The target is a hypervirulence associated TUDOR domain-containing protein from the Agaricomycetes fungi, and the sequence here may be just one domain of it. The binding site centers on a long loop, flanked by strands and a short helical turn.

Target sequence: MEIMVEYKKGDHVEYRPIAKGSDNVSHSTGEITNVTEEGGQTKYTIRNDNTGKETTYQPPNIVGRT

The binder is an antibody Fv with a heavy chain (HC) and a light chain (LC).

Starting sequence: VH: QVQLVQSGAEVKKPGASVKVSCKASGYTFTRYPLNWMRQAPGQGLEWMGWIHPGYGLTKYADKFQGRVTFTLDTSISTAYMELSRLRSDDTAVYYCAREFTLAEKRSYWGQGTLVTVSS VL: DVVMTQSPLSLPVTLGQPASISCRSSQSLLHDDEYNTLHWYLQKPGQSPQLLIYKASNRASGVPDRFSGSGSGTDFTLKISRVEAEDVGVYYCMQNLHFPPTFGQGTKLEIK

Computed backbone of the complex, before any changes:
């Protein structure tokens, strides 16, 4: 069974913004500002705490709630 | 306490394959990616790839694509790295390492597995 | 691949004296104008590598404050204010902004 952790708008999270497979230590933090479903795929828009930039990510990019 | 314990040293001939295991404990295995690195004797570190146990996602460095495969047995919290068509320059210590988190500010590495490839 | 060049490769140091290690990358490591994706590891004799500094300047858990990192873009420095016997080992810088992640060739620190 696939293990999925669900997040909602307003959650504050640690996440890995950089290309998959390499971000062992380069995590960021931010707030989820939107949750969308596209073709059966959940996506999360996160506003970065330091820059204020919003970027949309897939579930594996999220490390956990902070 | 987070711990990664790897399988023992192996001696292989050129052309063979090797499968190294990495058993995790002390955390939820499916939550964090594992990285695989290697270090040839007296040499530096080389990243081989990455697997996310919760999603089954894999990524391999281009030089290993087609020769390396990462697999899992989540029932025993164990990851595997298999390297095929071995050659003498694959002789190295192979490491698994769990992804760092900002909450812990620590890295966790297995103890390493020496694979020696010689005729 | 991004080339990480460390200097020096061999660093004999008198106990109690400062040490400095340089790491230069072939491409900028600054991510989104936020932080540098440059990290330092120490591999003590007979041990696995351990994280010392992440994001150029942040000490990992349990790392003494005599270790500090600095730099931005392509030029980075690791400093040890007073070298102790337990600091012996090989120091690696690593970048993980550009795929694939790459390591410097290592700097072997020894007490002379």

The target's long loop runs from Arg16 to His27. Binder residues are marked HC or LC and numbered sequentially along each chain, while unmarked residues belong to the target. Nothing here was measured in a lab: both the structures and the effect of each replacement come from computational prediction. Each round is compared with the reference, the best design so far.

## Round 1: CDR-H1 and CDR-H3

Q: What does HC Asn35→Leu/Thr101→Asn do?

A: Predicted affinity is about the same, so the starting design remains the reference. HC Leu35 turns a glancing contact with Asn24 into packing, but HC Asn101 and HC Tyr32 lack the earlier contacts with Val63. These small shifts may cancel.

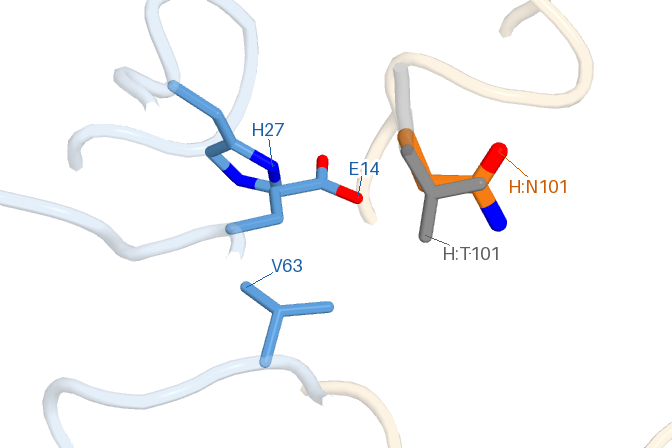
HC Thr101→Asn, with the old side chain in gray, the new one in orange, and target Glu14, His27 and Val63 in blue. Each close-up shows one of several predicted models, with close polar atoms joined by dashes; a bond that most other predictions lack is treated as absent in the text.

## Round 2: Lysine in CDR-H3

Q: How does HC Leu102→Lys fare?

A: It is expected to reduce affinity sharply and is dropped. HC Leu102 rests against Glu14 and His27, with a backbone hydrogen bond to Glu14. Lysine might seem a natural partner for glutamate, yet the variant cannot be placed reliably. Compact, nonpolar packing probably matters more here than charge.

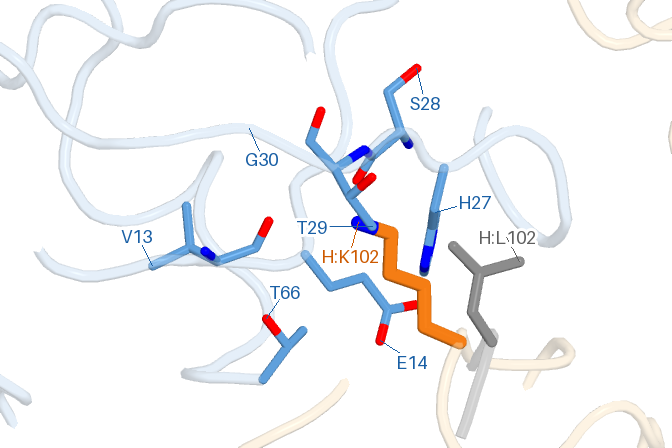
HC Leu102→Lys, overlaid on the reference pose near Glu14, His27 and Ser28.

## Round 3: CDR-H2 and CDR-L1

Q: What about HC Leu57→Tyr/LC Glu34→Arg?

A: A large loss of affinity is predicted, and the reference stands. HC Leu57 lies against Pro60, while LC Glu34 hydrogen bonds to Asn48 and Asn50. Extra bulk or the reversed charge could disturb these contacts, but the variant's pose is uncertain and neither replacement can be singled out.

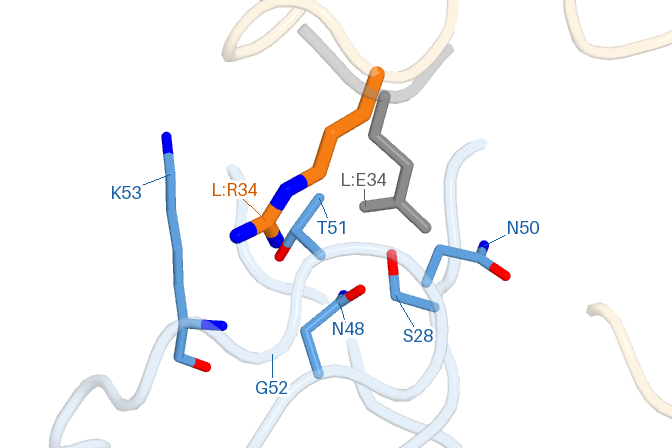
LC Glu34→Arg, overlaid on the reference pose near Asn48, Asn50, Thr51 and Lys53.

## Round 4: Two leucines

Q: Does HC Leu57→Ile/LC Leu97→Met make a difference?

A: Expected affinity hardly moves, and both leucines stay. HC Ile57 still covers Pro60. In CDR-L3, LC Met97 gives up leucine's packing against Ile18 and only grazes Lys20, while HC Trp47 picks up Ser22, perhaps compensating.

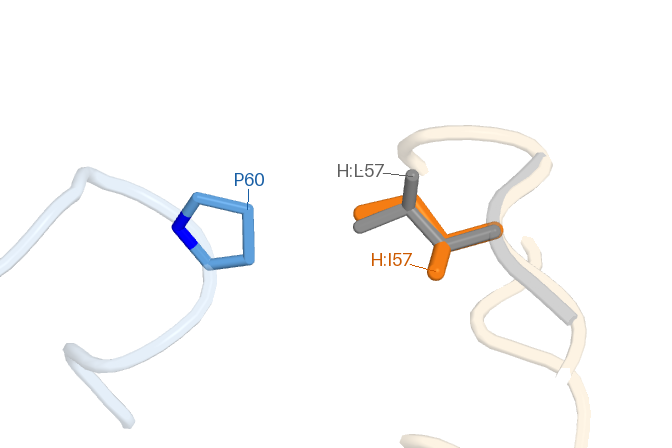
HC Leu57→Ile beside Pro60.

## Round 5: CDR-H2 and CDR-H3

Q: What follows from HC Leu57→Ala/Leu102→Gln?

A: The pair is expected to reduce affinity and is set aside. No dependable pose emerges, so the explanation is tentative: alanine offers Pro60 less surface, and glutamine puts a polar amide where leucine met Glu14 and His27.

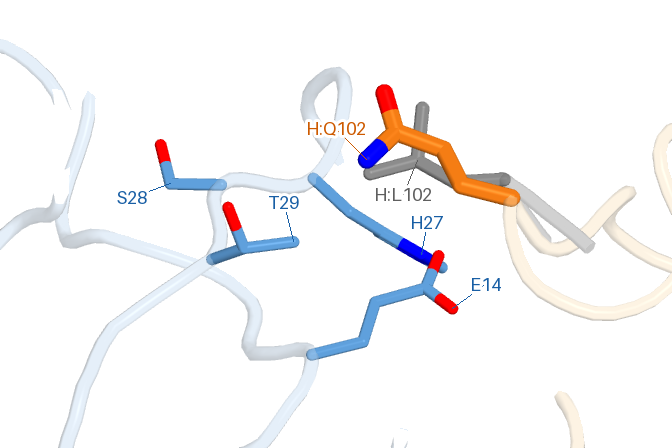
HC Leu102→Gln with Glu14, His27, Ser28 and Thr29.

## Round 6: Isoleucine in CDR-H3

Q: And HC Leu102→Ile?

A: Modelled affinity is essentially unchanged, as is the reference. Isoleucine preserves the backbone hydrogen bond to Glu14 and the packing against Glu14 and His27, and also reaches Ser28. Set beside lysine and glutamine, it suggests that this position prefers a branched hydrocarbon.

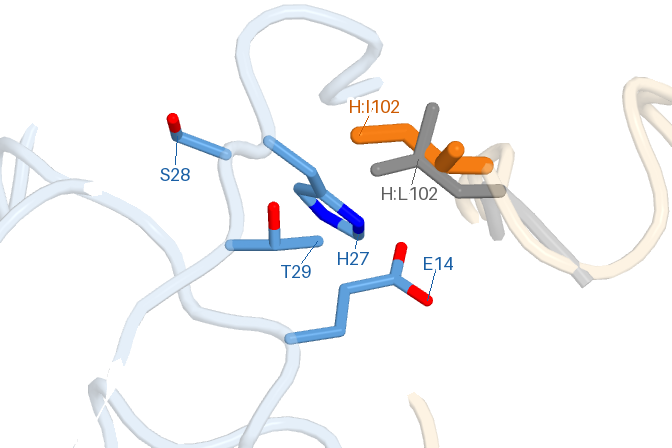
HC Leu102→Ile with Glu14, His27, Ser28 and Thr29.

## Round 7: A pair in CDR-L1

Q: How does LC Thr37→Tyr/His39→Arg compare?

A: Affinity is expected to fall, so neither is kept. Both original residues meet Ser26, with LC His39 hydrogen bonding to it and also touching Val25. Two larger side chains may crowd the target loop, although the variant's placement is too uncertain to show this.

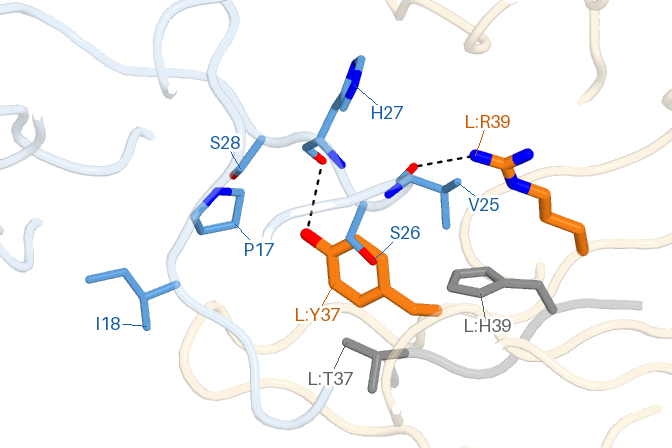
LC Thr37→Tyr/His39→Arg around Ile18, Val25 and Ser26.

## Round 8: Both CDR3 loops

Q: What happens with HC Glu99→Leu/LC Phe99→Tyr?

A: This is expected to reduce affinity greatly and is discarded. HC Glu99 forms a salt bridge with Arg16 and a hydrogen bond with His27, whereas LC Phe99 only brushes Lys20. Leucine's side chain can make neither polar interaction, so it is the likelier cause, but the replacements came together and give no trustworthy pose.

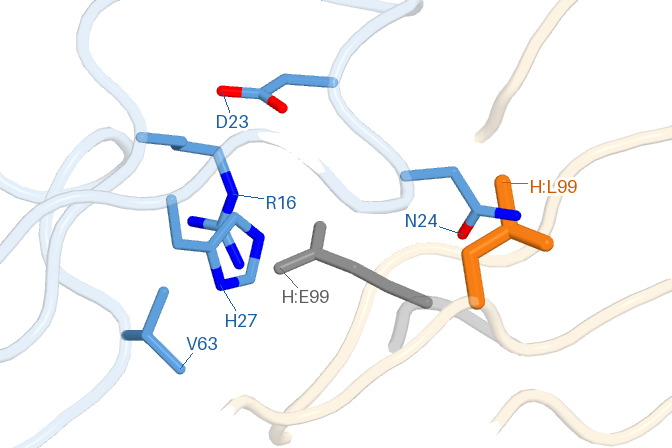
HC Glu99→Leu, overlaid on the reference pose near Arg16, Asn24 and His27.

## Round 9: Charge in CDR-H2

Q: What does HC Lys59→Asp do?

A: It is expected to enhance affinity greatly, and this variant becomes the reference. HC Lys59 lightly touches Lys20 and Gly21, and the aspartate only skims Lys20, so direct contacts explain little. Electrostatics is a plausible reason: two neighboring positive charges become an attracting pair, which needs no tight packing to have an effect.

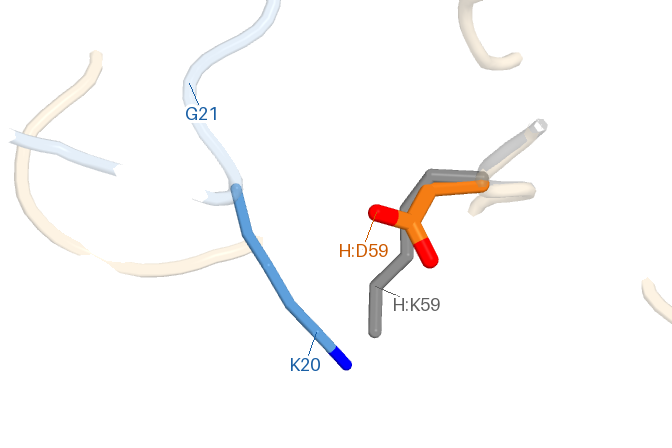
HC Lys59→Asp near Lys20 and Gly21.

## Round 10: Two aromatic positions

Q: How does HC Phe100→Ala/LC Tyr35→Phe fare?

A: Predicted affinity rises, and both are carried forward. In CDR-H3, HC Ala100 still meets Val25, though a backbone hydrogen bond to His27 goes. LC Phe35 loses tyrosine's hydrogen bond to the Ser26 backbone but lies against both Pro17 and Ser26.

Nearby in CDR-L1, LC His31 gains Pro17 and LC Asp33 bonds to Asn48, while LC Glu34 loses its bonds to Asn48 and Asn50. Better coverage of the nonpolar proline may help, but the credit cannot be divided.

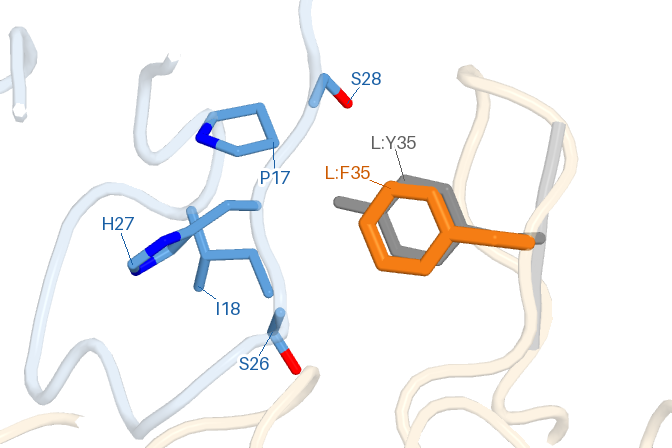
LC Tyr35→Phe with Pro17, Ile18 and Ser26.

## Round 11: A pair in CDR-L3

Q: What comes of LC Leu97→Tyr/Phe99→Asp?

A: Together they are expected to reduce affinity, and the reference holds. LC Tyr97 only grazes Ile18, as leucine does in the current reference. LC Phe99 now leans on Lys20, but aspartate there finds no lasting contact. A ring against lysine's hydrocarbon stem may suit this spot better than an opposite charge.

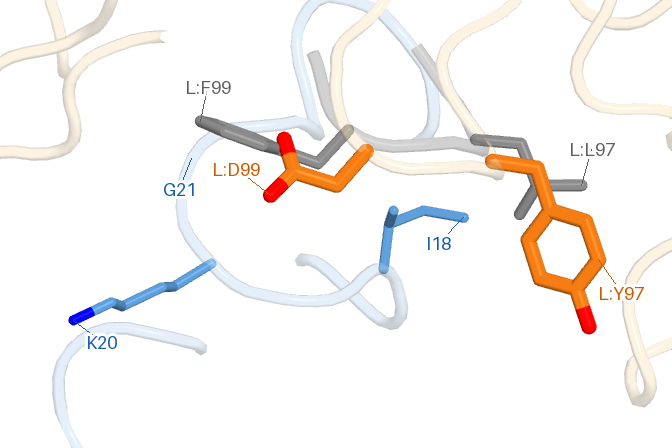
LC Leu97→Tyr/Phe99→Asp near Ile18, Lys20 and Gly21.

## Round 12: CDR-L1 and CDR-L2

Q: What about LC Thr37→Ile/Lys55→Asn?

A: A steep drop in affinity is predicted, so both are left behind. Packing at LC position 37 moves from Ile18 to Ser26. LC Asn55 also turns to Ser26, replacing the longer lysine's hydrogen bond to the His27 backbone. LC Asp33 loses Asn48 and Asn50 as LC Glu34 takes them up. The new bonds apparently do not make up for the old arrangement.

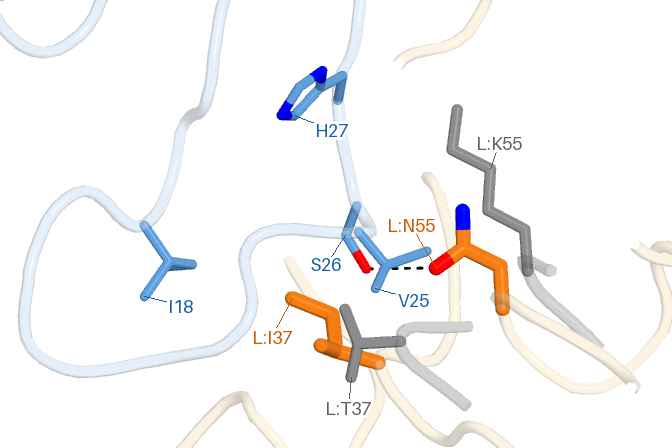
LC Thr37→Ile/Lys55→Asn with Ile18, Val25, Ser26 and His27.

## Round 13: CDR-H3 and CDR-L3

Q: Where does HC Ala100→Gly/LC Pro101→Ile lead?

A: It is expected to reduce affinity and is not retained. HC Gly100 loses the packing against Val25, while LC Ile101 reaches Ser22, where proline had no steady contact. Adding glycine and removing proline can both loosen a loop, which may compound the loss at Val25.

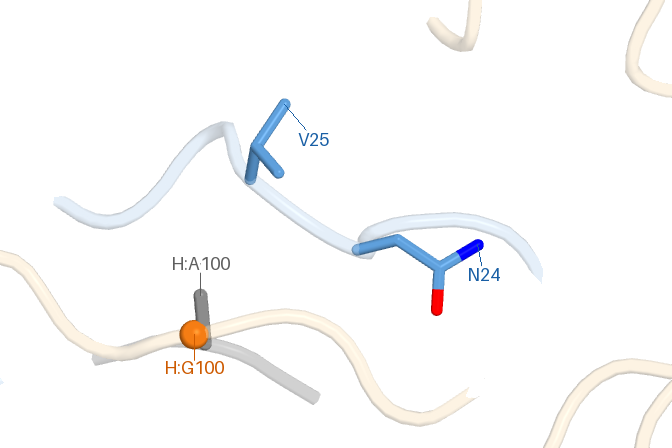
HC Ala100→Gly beside Asn24 and Val25.

## Round 14: CDR-H3 and CDR-L1

Q: How does HC Ala100→Glu/LC His39→Tyr compare?

A: Expected affinity is much lower, leaving the reference in place. Both original residues touch Val25, and neither replacement does. LC Tyr39 still hydrogen bonds to Ser26, but HC Glu100 merely brushes His27. Uncovering the nonpolar valine is a plausible cost, along with CDR-L1's lost contact between LC His31 and Pro17.

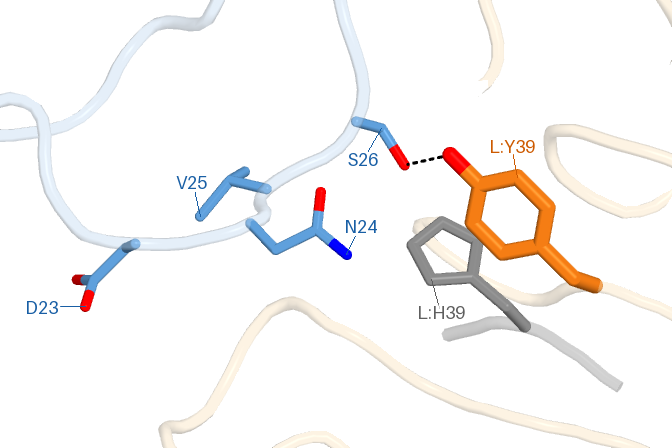
LC His39→Tyr with Asp23, Asn24, Val25 and Ser26.

## Round 15: Another pair in CDR-L3

Q: What is the effect of LC Leu97→Glu/Phe99→Val?

A: The prediction is for reduced affinity, so neither is adopted. LC Glu97 remains at the edge of nonpolar Ile18, and the smaller LC Val99 makes only slight contact with Lys20. LC Asp33 also loses Asn48 and Asn50. As in round 11, removing the ring may matter, though LC position 97 changes both times.

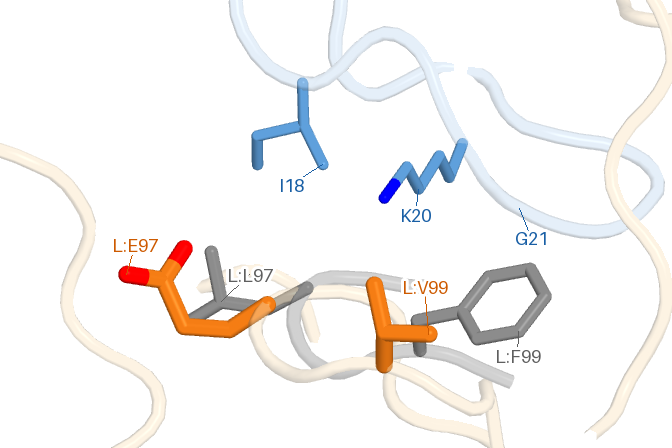
LC Leu97→Glu/Phe99→Val near Ile18, Lys20 and Gly21.

## Round 16: Revisiting the CDR3 loops

Q: What happens with HC Ala100→Phe/LC Asn96→Asp?

A: The pair is expected to enhance affinity and joins the reference. The restored HC Phe100 contacts Val25, as alanine did. LC Asp96 keeps asparagine's hydrogen bond to Ser26, adds bonds to the backbone of Val25 and Ser26, and sits against Asp23. A carboxylate is well suited to accepting bonds from backbone NH groups, which could explain the gain, although it is not tested alone.

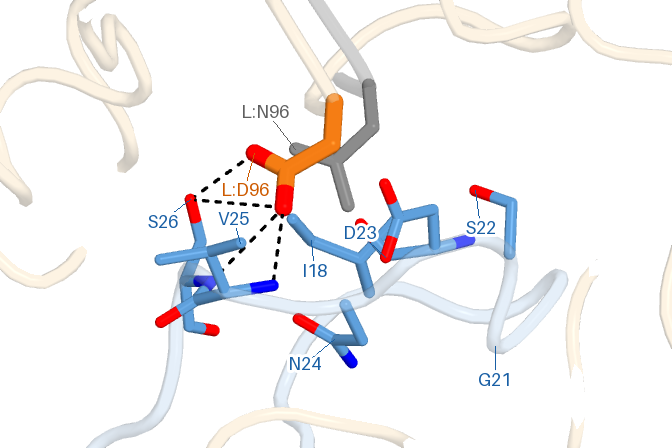
LC Asn96→Asp with Asp23, Asn24, Val25 and Ser26.

## Round 17: Tryptophan in CDR-L1

Q: How does LC His39→Trp fare?

A: It is expected to reduce affinity severely, so histidine stays. Tryptophan retains the hydrogen bond to Ser26, but both it and HC Phe100 lack the packing against Val25. HC Asp59 loses the salt bridge it makes with Lys20 in the reference and ends up near the like-charged Asp23. The larger ring seems to displace the target loop.

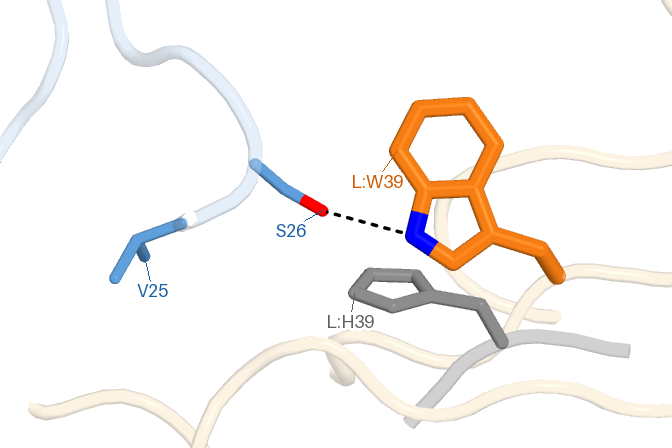
LC His39→Trp beside Val25 and Ser26.

## The best design

The round 16 variant ranks highest, with predicted affinity far above the start and a confidently modelled interface. It carries HC Lys59→Asp/LC Tyr35→Phe/LC Asn96→Asp.

Final sequence: VH: QVQLVQSGAEVKKPGASVKVSCKASGYTFTRYPLNWMRQAPGQGLEWMGWIHPGYGLTDYADKFQGRVTFTLDTSISTAYMELSRLRSDDTAVYYCAREFTLAEKRSYWGQGTLVTVSS VL: DVVMTQSPLSLPVTLGQPASISCRSSQSLLHDDEFNTLHWYLQKPGQSPQLLIYKASNRASGVPDRFSGSGSGTDFTLKISRVEAEDVGVYYCMQDLHFPPTFGQGTKLEIK

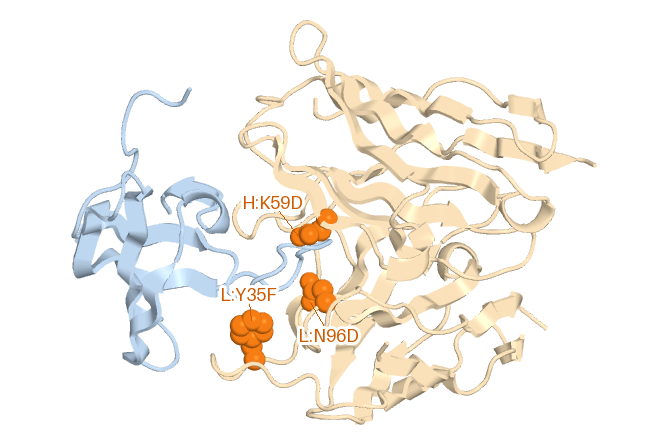
The whole final complex, with the target in pale blue, the binder in pale orange, and side chains that differ from the start as orange spheres.

## What this target wants

The predictions favor well-placed acidic residues around the long loop: HC Asp59 opposite Lys20, HC Glu99 opposite Arg16, and LC Asp96 against the backbone of Val25 and Ser26. Only the first has its benefit isolated by a single replacement. Acid is no general remedy, since variants placing it at LC 97, LC 99 or HC 100 all rank lower.

They also favor nonpolar packing: leucine or isoleucine at HC 102 against Glu14 and His27 and at HC 57 against Pro60, phenylalanine or alanine at HC 100 against Val25, and phenylalanine at LC 35 and LC 99 against Pro17 and Lys20, respectively. Histidine at LC 39 both covers Val25 and bonds to Ser26, while LC Lys55 reaches the His27 backbone.

The clearest things to avoid are lysine at HC 59 or HC 102 and extra bulk at LC 39. More broadly, the predictions favor keeping Val25 covered, since variants that lose this packing rank lower even when the hydrogen bond to Ser26 survives.